Researcher: The target is a predicted 3'-5' exonuclease PolB-like domain-containing protein from an archaeon: MNTIIFDLSTEGLDPFKHRIIGITTKSKAEERIFTDRNEKKVLEDFWNYIRKNEIEKLVGFNSDNFDIPMLILRSMRHRIKTEKIQHSDLRKIIFKNDYKKGTLKDFQNLLQIEFPNTGFAKMHMSLLWANNRIKNLEDNLLEDVRVTWLLYNNLNEVGII

The starting design is a 93-residue minibinder: SKSLPDQLLDWLEKSSTNEPGFFTEFLDRMQAIVDSVRAGKGDLAAQKKFLLQSVDYFENAFEEEKDDLPEADRKAAEKKYAEVKAEVEEVTN

Structure prediction before any mutation:
């Protein structure tokens, strides 16, 4: 099944109120970054990428609870044609619905993944992005999708997925 | 020569929400901007816009972190925020 890892970076947690700042994807072949001040363009470019590459499945982290609803509702807001696509949530595969355990940072530490100190606390994204203060935006956007990709491959190697 | 919003953003880039006193320091910096607007100093439109952005940021960040804060810190930030938010509403209307 043609599968990619994905991650959203957003202004905040409320899909009725907050915009998507960027979408990142990772497969064995490539990484992609979809970011623009115009949320409609981000979403159009993302869904065009899905269609052109015949992507059949999205894999994320905590994505059933956050990224997938956000993606759907923000696409609806802009009247953007989406695709029927399968999705799975790596956090749900490991911990089911225990929301108090297993952050992406916990898995980053478990897998001993280190990034250069290139960013800021992601909590600050909305205010810094709104004021043009994010100079390493692309590097910041790629961190979580890279951790998620490595987690995906690790789970596959040990036979969980 | 840096504006007060730029000073707050410089500080924010080096800060984390889990550091002691983060939320009250953020609110102190918002208060300085409120005081600047009241005094008619600086770029008034830019400062008012920044105050509104800062209210939205604070509410989202504090809601996410408040259950992990010591109770005294949480209550102090809540009280100070109520005061600062009321003043932001006064100077931005």
């Amino acid at each position: 099944m043609n599968t990619i890892i994905f991650d959203l970076s957003t202004e905040g947690l409320d899909p009725f109120k907050h915009r998507i700042i960027g979408i990142t994807t990772k497969s064995k072949a490539e990484e992609r970054i979809f970011t623009d001040r115009n949320e409609k363009k981000v979403l159009e470019d993302f869904w065009n990428y899905i269609r052109k590459n015949e992507i059949e499945k999205l894999v994320g982290f905590n994505s059933d609870n956050f990224d997938i609803p956000m993606l759907i509702l923000r696409s609806m807001r802009h009247r953007i044609k989406t695709e029927k696509i399968q999705h799975s949530d790596l956090r749900k595969i490991i911990f089911k619905n225990d929301y108090k355990k297993g952050t992406l940072k916990d898995f980053q530490n478990l897998l001993q993944i280190e990034f250069p100190n290139t960013g800021f606390a992601k909590m600050h994204m909305s205010l810094l992005w709104a004021n043009n203060r994010i100079k390493n935006l692309e590097d910041n956007l790629l961190e979580d999708v890279r951790v998620t990709w490595l987690l995906y491959n690790n789970l596959n190697e040990v036979g969980i997925i | 020569s840096k504006s007060l919003p730029d000073q707050l953003l410089d500080w924010l880039e080096k800060s984390s929400t889990n550091e002691p006193g983060f939320f009250t320091e953020f609110l102190d910096r918002m208060q300085a901007i409120v005081d600047s607007v009241r005094a008619g100093k600086g770029d008034l439109a830019a400062q008012k816009k920044f105050l509104l952005q800062s209210v939205d940021y604070f509410e989202n960040a504090f809601e996410e972190e408040k259950d992990d804060l010591p109770e005294a810190d949480r209550k102090a930030a809540e009280k100070k925020y109520a005061e600062v938010k009321a003043e932001v509403e006064e100077v931005t209307n």

How does it sit?

Modeller: All structures and changes in binding here are predicted, not measured. The binder's Leu9, Leu12, Phe22, Phe26, Phe50 and Tyr57 gather around a target helix bearing His124, Leu127, Leu128 and Asn131. From the binder's first helix, Asp6, Asp10 and Glu13 form salt bridges with target Arg133.

Researcher: Would F50L outcompete the starting baseline?

Modeller: Probably not; they are predicted to be evenly matched. Phe50 rests against target Leu127 and Asn131, which the smaller leucine only grazes. The ring seems dispensable.

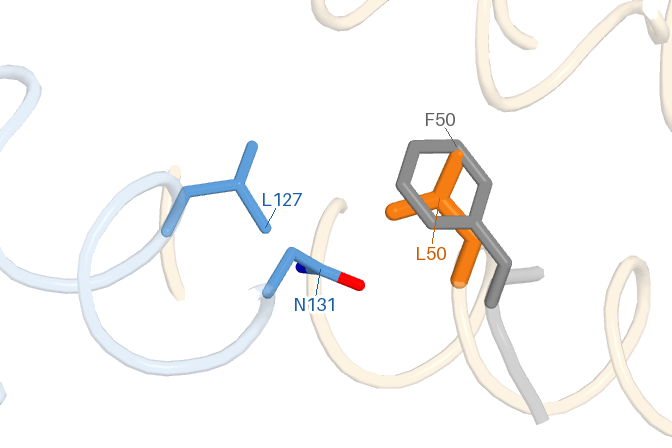
F50L beside target Leu127 and Asn131, with the old side chain gray, the new one orange and target residues blue. The close-ups each come from a single predicted structure, whose polar contacts are dashed; only those that persist from model to model count as bonds in the text.

Researcher: Is D6E/L9Q/L12I/E13Q beneficial, detrimental or neutral?

Modeller: Predicted to be strongly detrimental, with no reliable pose. Binder Leu9 and Leu12 normally cover target Leu127, while Asp6 and Glu13 pair with Arg133. The glutamines make a hydrophobic position polar and remove a charge. Either could hurt, but no edit is isolated.

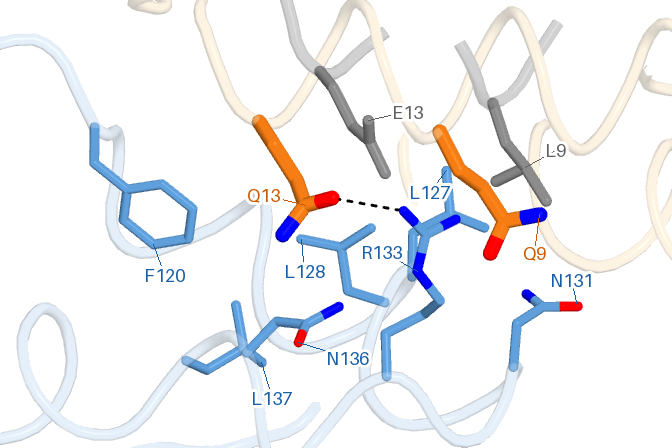
L9Q and E13Q near target Leu127, Leu128, Asn131 and Arg133.

Researcher: Does L9P/F22L bind about as well as the baseline?

Modeller: No, it is predicted to bind far worse, and its placement is uncertain. Proline may distort the first helix where Leu9 meets target Leu127, Asn131 and Arg133. The mutant also gives up the Phe22 ring that lies against target His124.

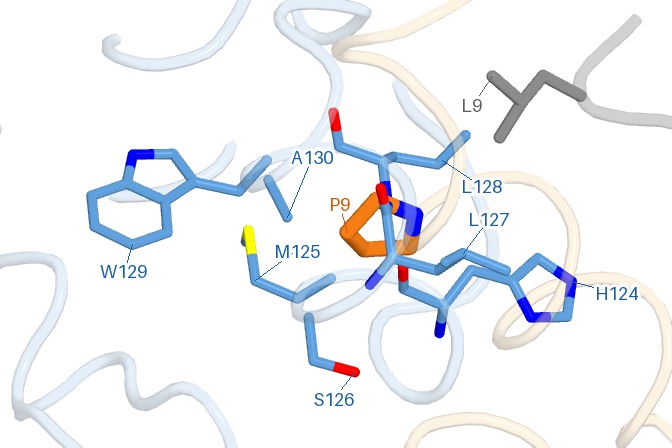
L9P, laid onto the earlier design's pose, near target residues His124 through Ala130.

Researcher: Is Q53L an improvement?

Modeller: No, the prediction is roughly equal. Gln53 hydrogen-bonds to target Asn131, whereas leucine just brushes Leu127, Ala130 and Asn131. That bond appears to add little, perhaps because water can replace it.

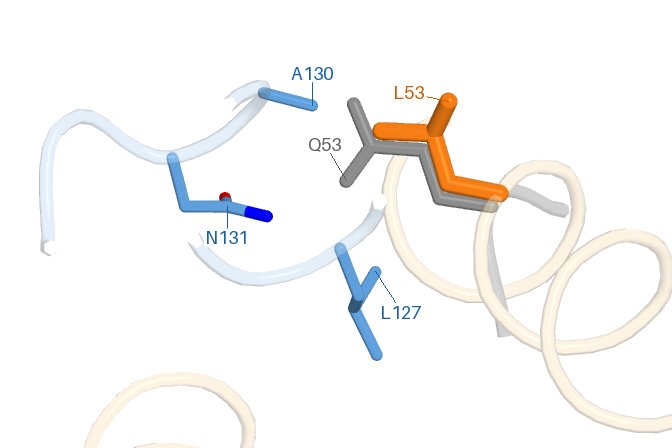
Q53L beside target Leu127, Ala130 and Asn131.

Researcher: Would D10Q/Y57H beat the baseline?

Modeller: No, it would be expected to lose. Gln10 forfeits the salt bridge to target Arg133. His57 still lies against target His124 and Leu127, but trades tyrosine's hydrogen bond to His124 for bonds to Ser126 and the Met123 backbone. These evidently don't compensate, though either edit could be responsible.

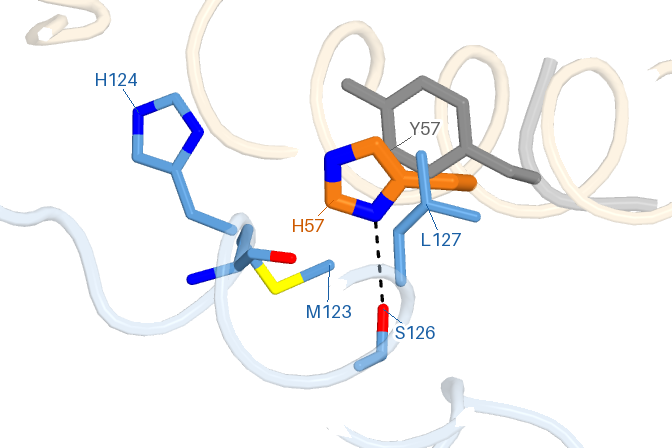
Y57H among target Met123, His124, Ser126 and Leu127.

Researcher: How would you label L12F/S54D?

Modeller: Neutral, by prediction. Phe12 retains leucine's packing against target His124, Leu127 and Leu128, though its backbone hydrogen bond to His124 goes. Binder position 54 hardly reaches Leu127 as serine or aspartate. There seems to be room for a ring at 12.

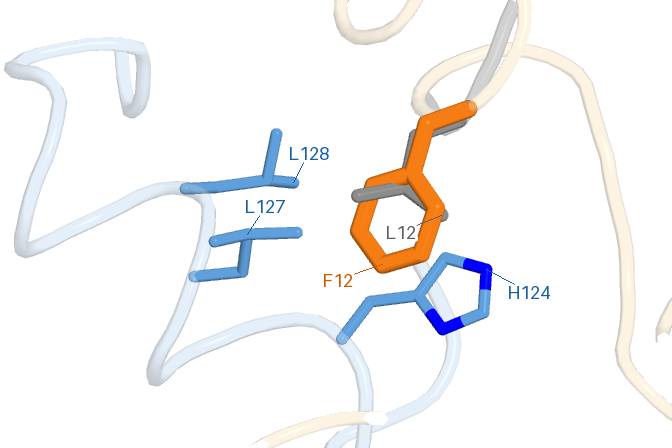
L12F against target His124, Leu127 and Leu128.

Researcher: L12F/F22I/F26L/Q53S matches the baseline: true or false?

Modeller: False; predicted binding is worse. Phe12 packs as before, but Ile22 and Leu26 lose hold of target His124 and Leu127, and Ser53 drops the bond to Asn131. Binder Phe23 moves against His124, while Ser15 loses its bond there and Phe50 leaves Leu127. Thinner aromatic packing is a plausible cause.

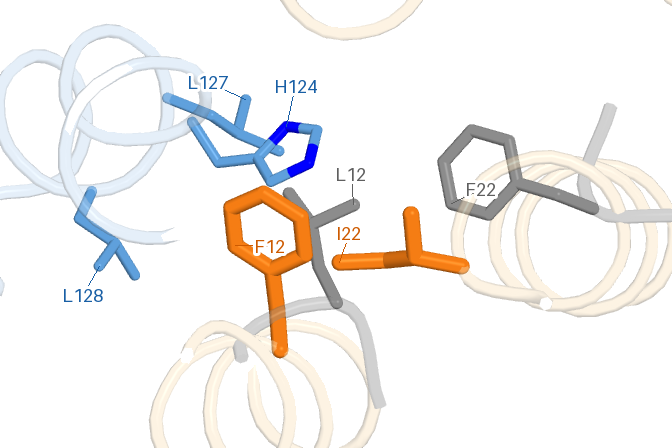
L12F and F22I near target His124, Leu127 and Leu128.

Researcher: Does L9P/S15T improve matters?

Modeller: No, it is a large predicted step backward, without a trustworthy pose. Binder Ser15 bonds to target His124 through its backbone, which threonine could in principle preserve. I suspect the helix-breaking proline more, although it has a companion edit here too.

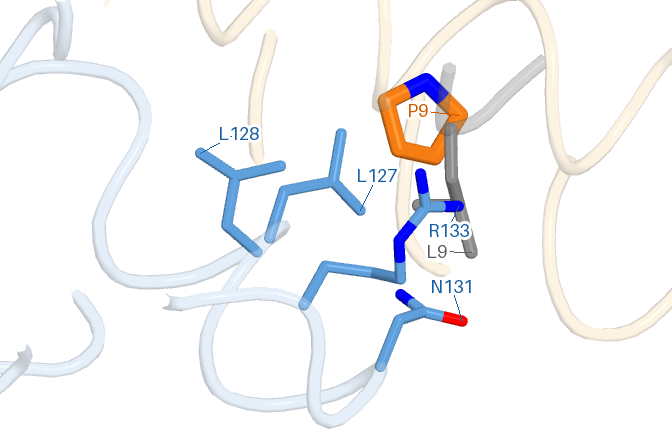
L9P near target Leu127, Leu128, Asn131 and Arg133.

Researcher: Would L9W alone outcompete the baseline?

Modeller: No, it is predicted to lose badly, with no dependable pose. This isolates position 9. Tryptophan is hydrophobic but probably too bulky for the space among target Leu127, Asn131 and Arg133. Taken with the glutamine and proline mutants, that suggests a need for a medium-sized, nonpolar, helix-friendly residue.

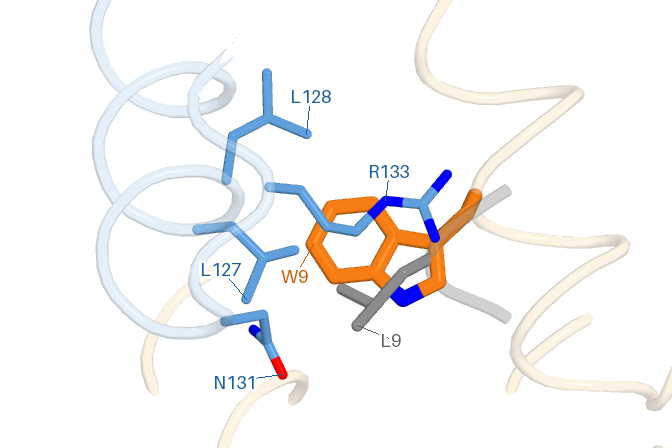
L9W beside target Leu127, Leu128, Asn131 and Arg133.

Researcher: Which label fits N60L?

Modeller: Beneficial in the prediction, so it becomes the baseline. Asn60, on the third helix, only skims the target loop around Glu11, Gly12 and Leu13. Leucine settles against Gly12 and Leu13, probably burying more nonpolar surface. Binder Glu63 also gains contact with target Leu13, Ser16 with Phe120, and Gln53 with Ala130.

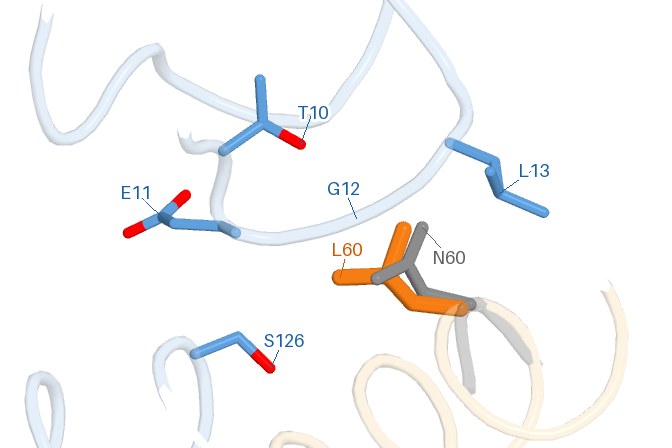
N60L, with the old binder laid onto the new pose, near target Glu11, Gly12, Leu13 and Ser126.

Researcher: Is E13S/D67K about equal to this baseline?

Modeller: No, it is expected to bind worse. Serine gives up Glu13's salt bridge to target Arg133 and most of its packing on Leu128. The pose shifts, taking binder Ser16 off target Phe120 and Met123. Neither residue at 67 touches the target steadily, so E13S is the likelier cause.

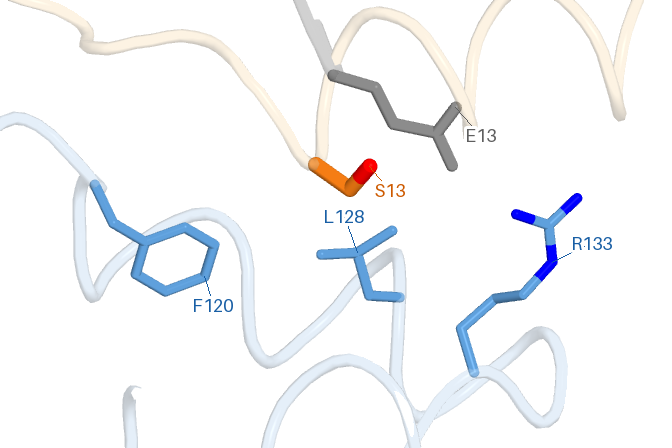
E13S near target Phe120, Leu128 and Arg133.

Researcher: Is D56G/E59D/D73E/E89D an improvement?

Modeller: Yes, a predicted improvement, and all four edits carry forward. Gly56 surrenders aspartate's hydrogen bond and packing with target His18, while Asp59 rests on target Leu13, which Glu59 scarcely reached. Binder positions 73 and 89 make no lasting contact. The third helix may fit the loop better, but the contacts don't clearly explain the gain.

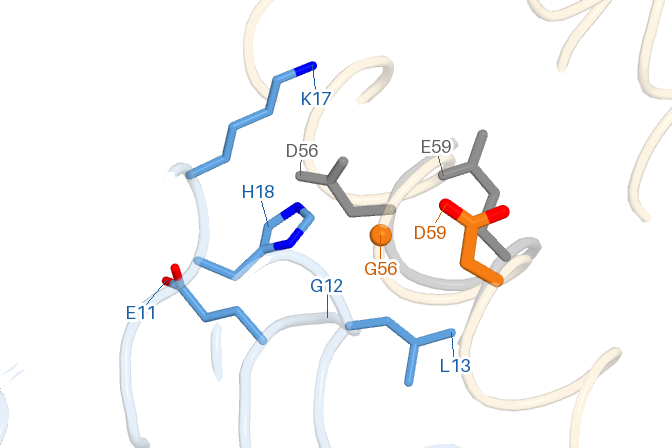
D56G and E59D beside target Glu11, Gly12, Leu13, Lys17 and His18.

Researcher: Would S15Y/N18G win against that baseline?

Modeller: Yes, it is predicted to, and it becomes the baseline. Tyr15 keeps serine's backbone bond to target His124, and Gly18 loses a faint contact with target Lys105. Glycine might ease the binder loop's turn, but the contacts offer no explanation.

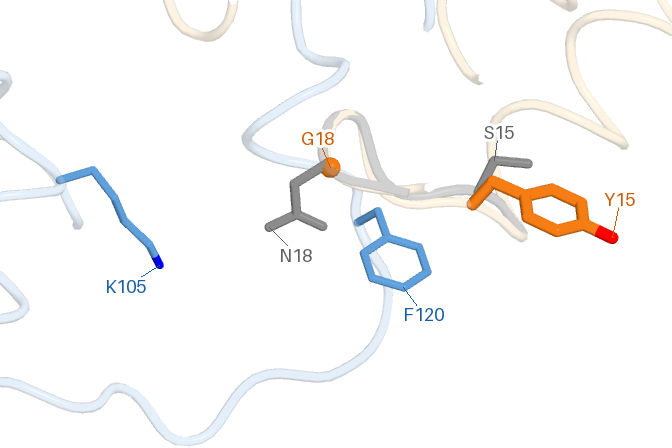
S15Y and N18G near target Lys105 and Phe120.

Researcher: What is the verdict on L8A/L12V/Y15F/S16D?

Modeller: Detrimental, as modelled. Val12 holds target His124 but no longer packs against Leu127 or Leu128, and Ala8 loses a light touch on Leu127. Phe15 and Asp16 preserve their predecessors' contacts. Leaving the target leucines less covered may be the cost, though the edits can't be separated.

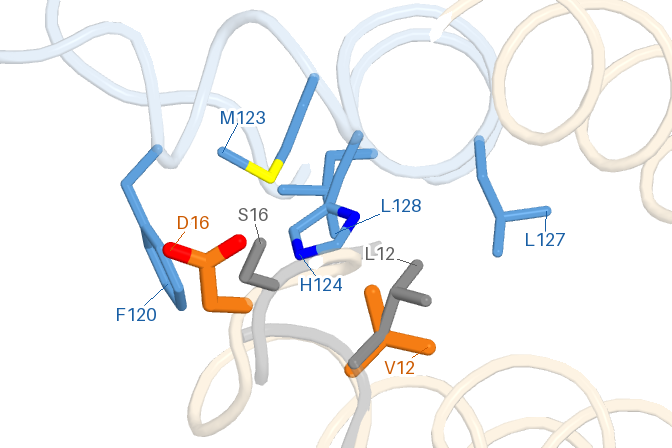
L12V and S16D near target Phe120, Met123, His124, Leu127 and Leu128.

Researcher: Are E13L/S54M and the baseline about level?

Modeller: No, the mutant's predicted binding is far worse. Leucine at 13 still meets target Leu128 but cannot pair with Arg133, and Met54 remains marginal. Binder Leu12 slips off Leu128, and Ser16 off Phe120 and Met123. Glutamine, serine and leucine at 13 all appear in losing mutants, which points to the charge, though none comes alone.

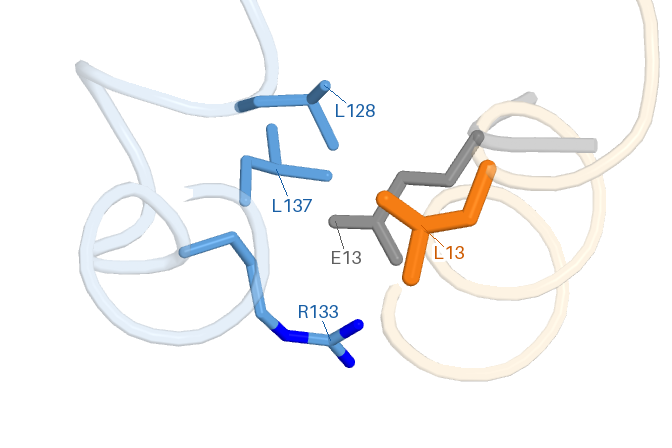
E13L, with the old binder laid onto the new pose, near target Leu128, Arg133 and Leu137.

Researcher: Does L12I improve on the baseline?

Modeller: No, they are predicted to be roughly equal. Isoleucine keeps the backbone bond to target His124 and the packing on His124, Leu127 and Leu128. Like phenylalanine, it seems to have the reach that valine lacks.

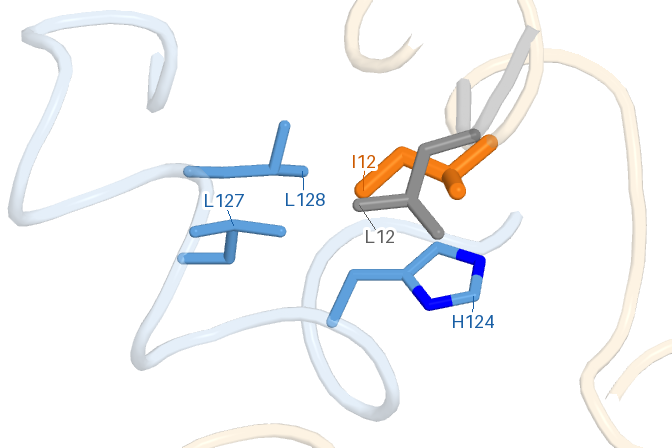
L12I against target His124, Leu127 and Leu128.

Researcher: Which design comes out best overall?

Modeller: The one carrying S15Y/N18G/D56G/E59D/N60L/D73E/E89D: SKSLPDQLLDWLEKYSTGEPGFFTEFLDRMQAIVDSVRAGKGDLAAQKKFLLQSVGYFDLAFEEEKDDLPEAERKAAEKKYAEVKAEVDEVTN

It is predicted to bind far better than the start, with a confidently modelled interface.

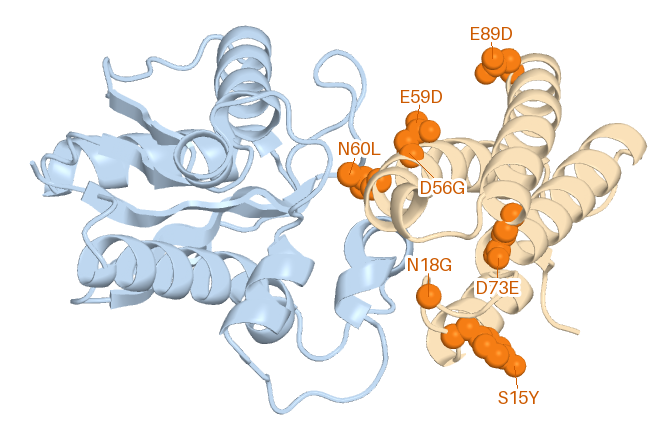
The final complex, with the target pale blue, the binder pale orange and side chains that differ from the start as orange spheres.

Researcher: So what does this target want from a binder?

Modeller: The predictions favor hydrophobic cover for target His124, Leu127 and Leu128: leucine at binder position 9, leucine, isoleucine or phenylalanine at 12, and probably aromatics at 22, 26 and 57. They favor acids facing target Arg133, most clearly Glu13, alongside Asp6 and Asp10.

Leucine at binder position 60, against the target's Gly12 and Leu13, is the one gain traced to a single edit. Tyr15, Gly18, Gly56 and Asp59 are favored only as parts of combinations. Positions 50 and 53 tolerate leucine.

The predictions argue against tryptophan at 9 and, less directly, against proline or a polar residue there, a small side chain at 12, and removing the charge at 13.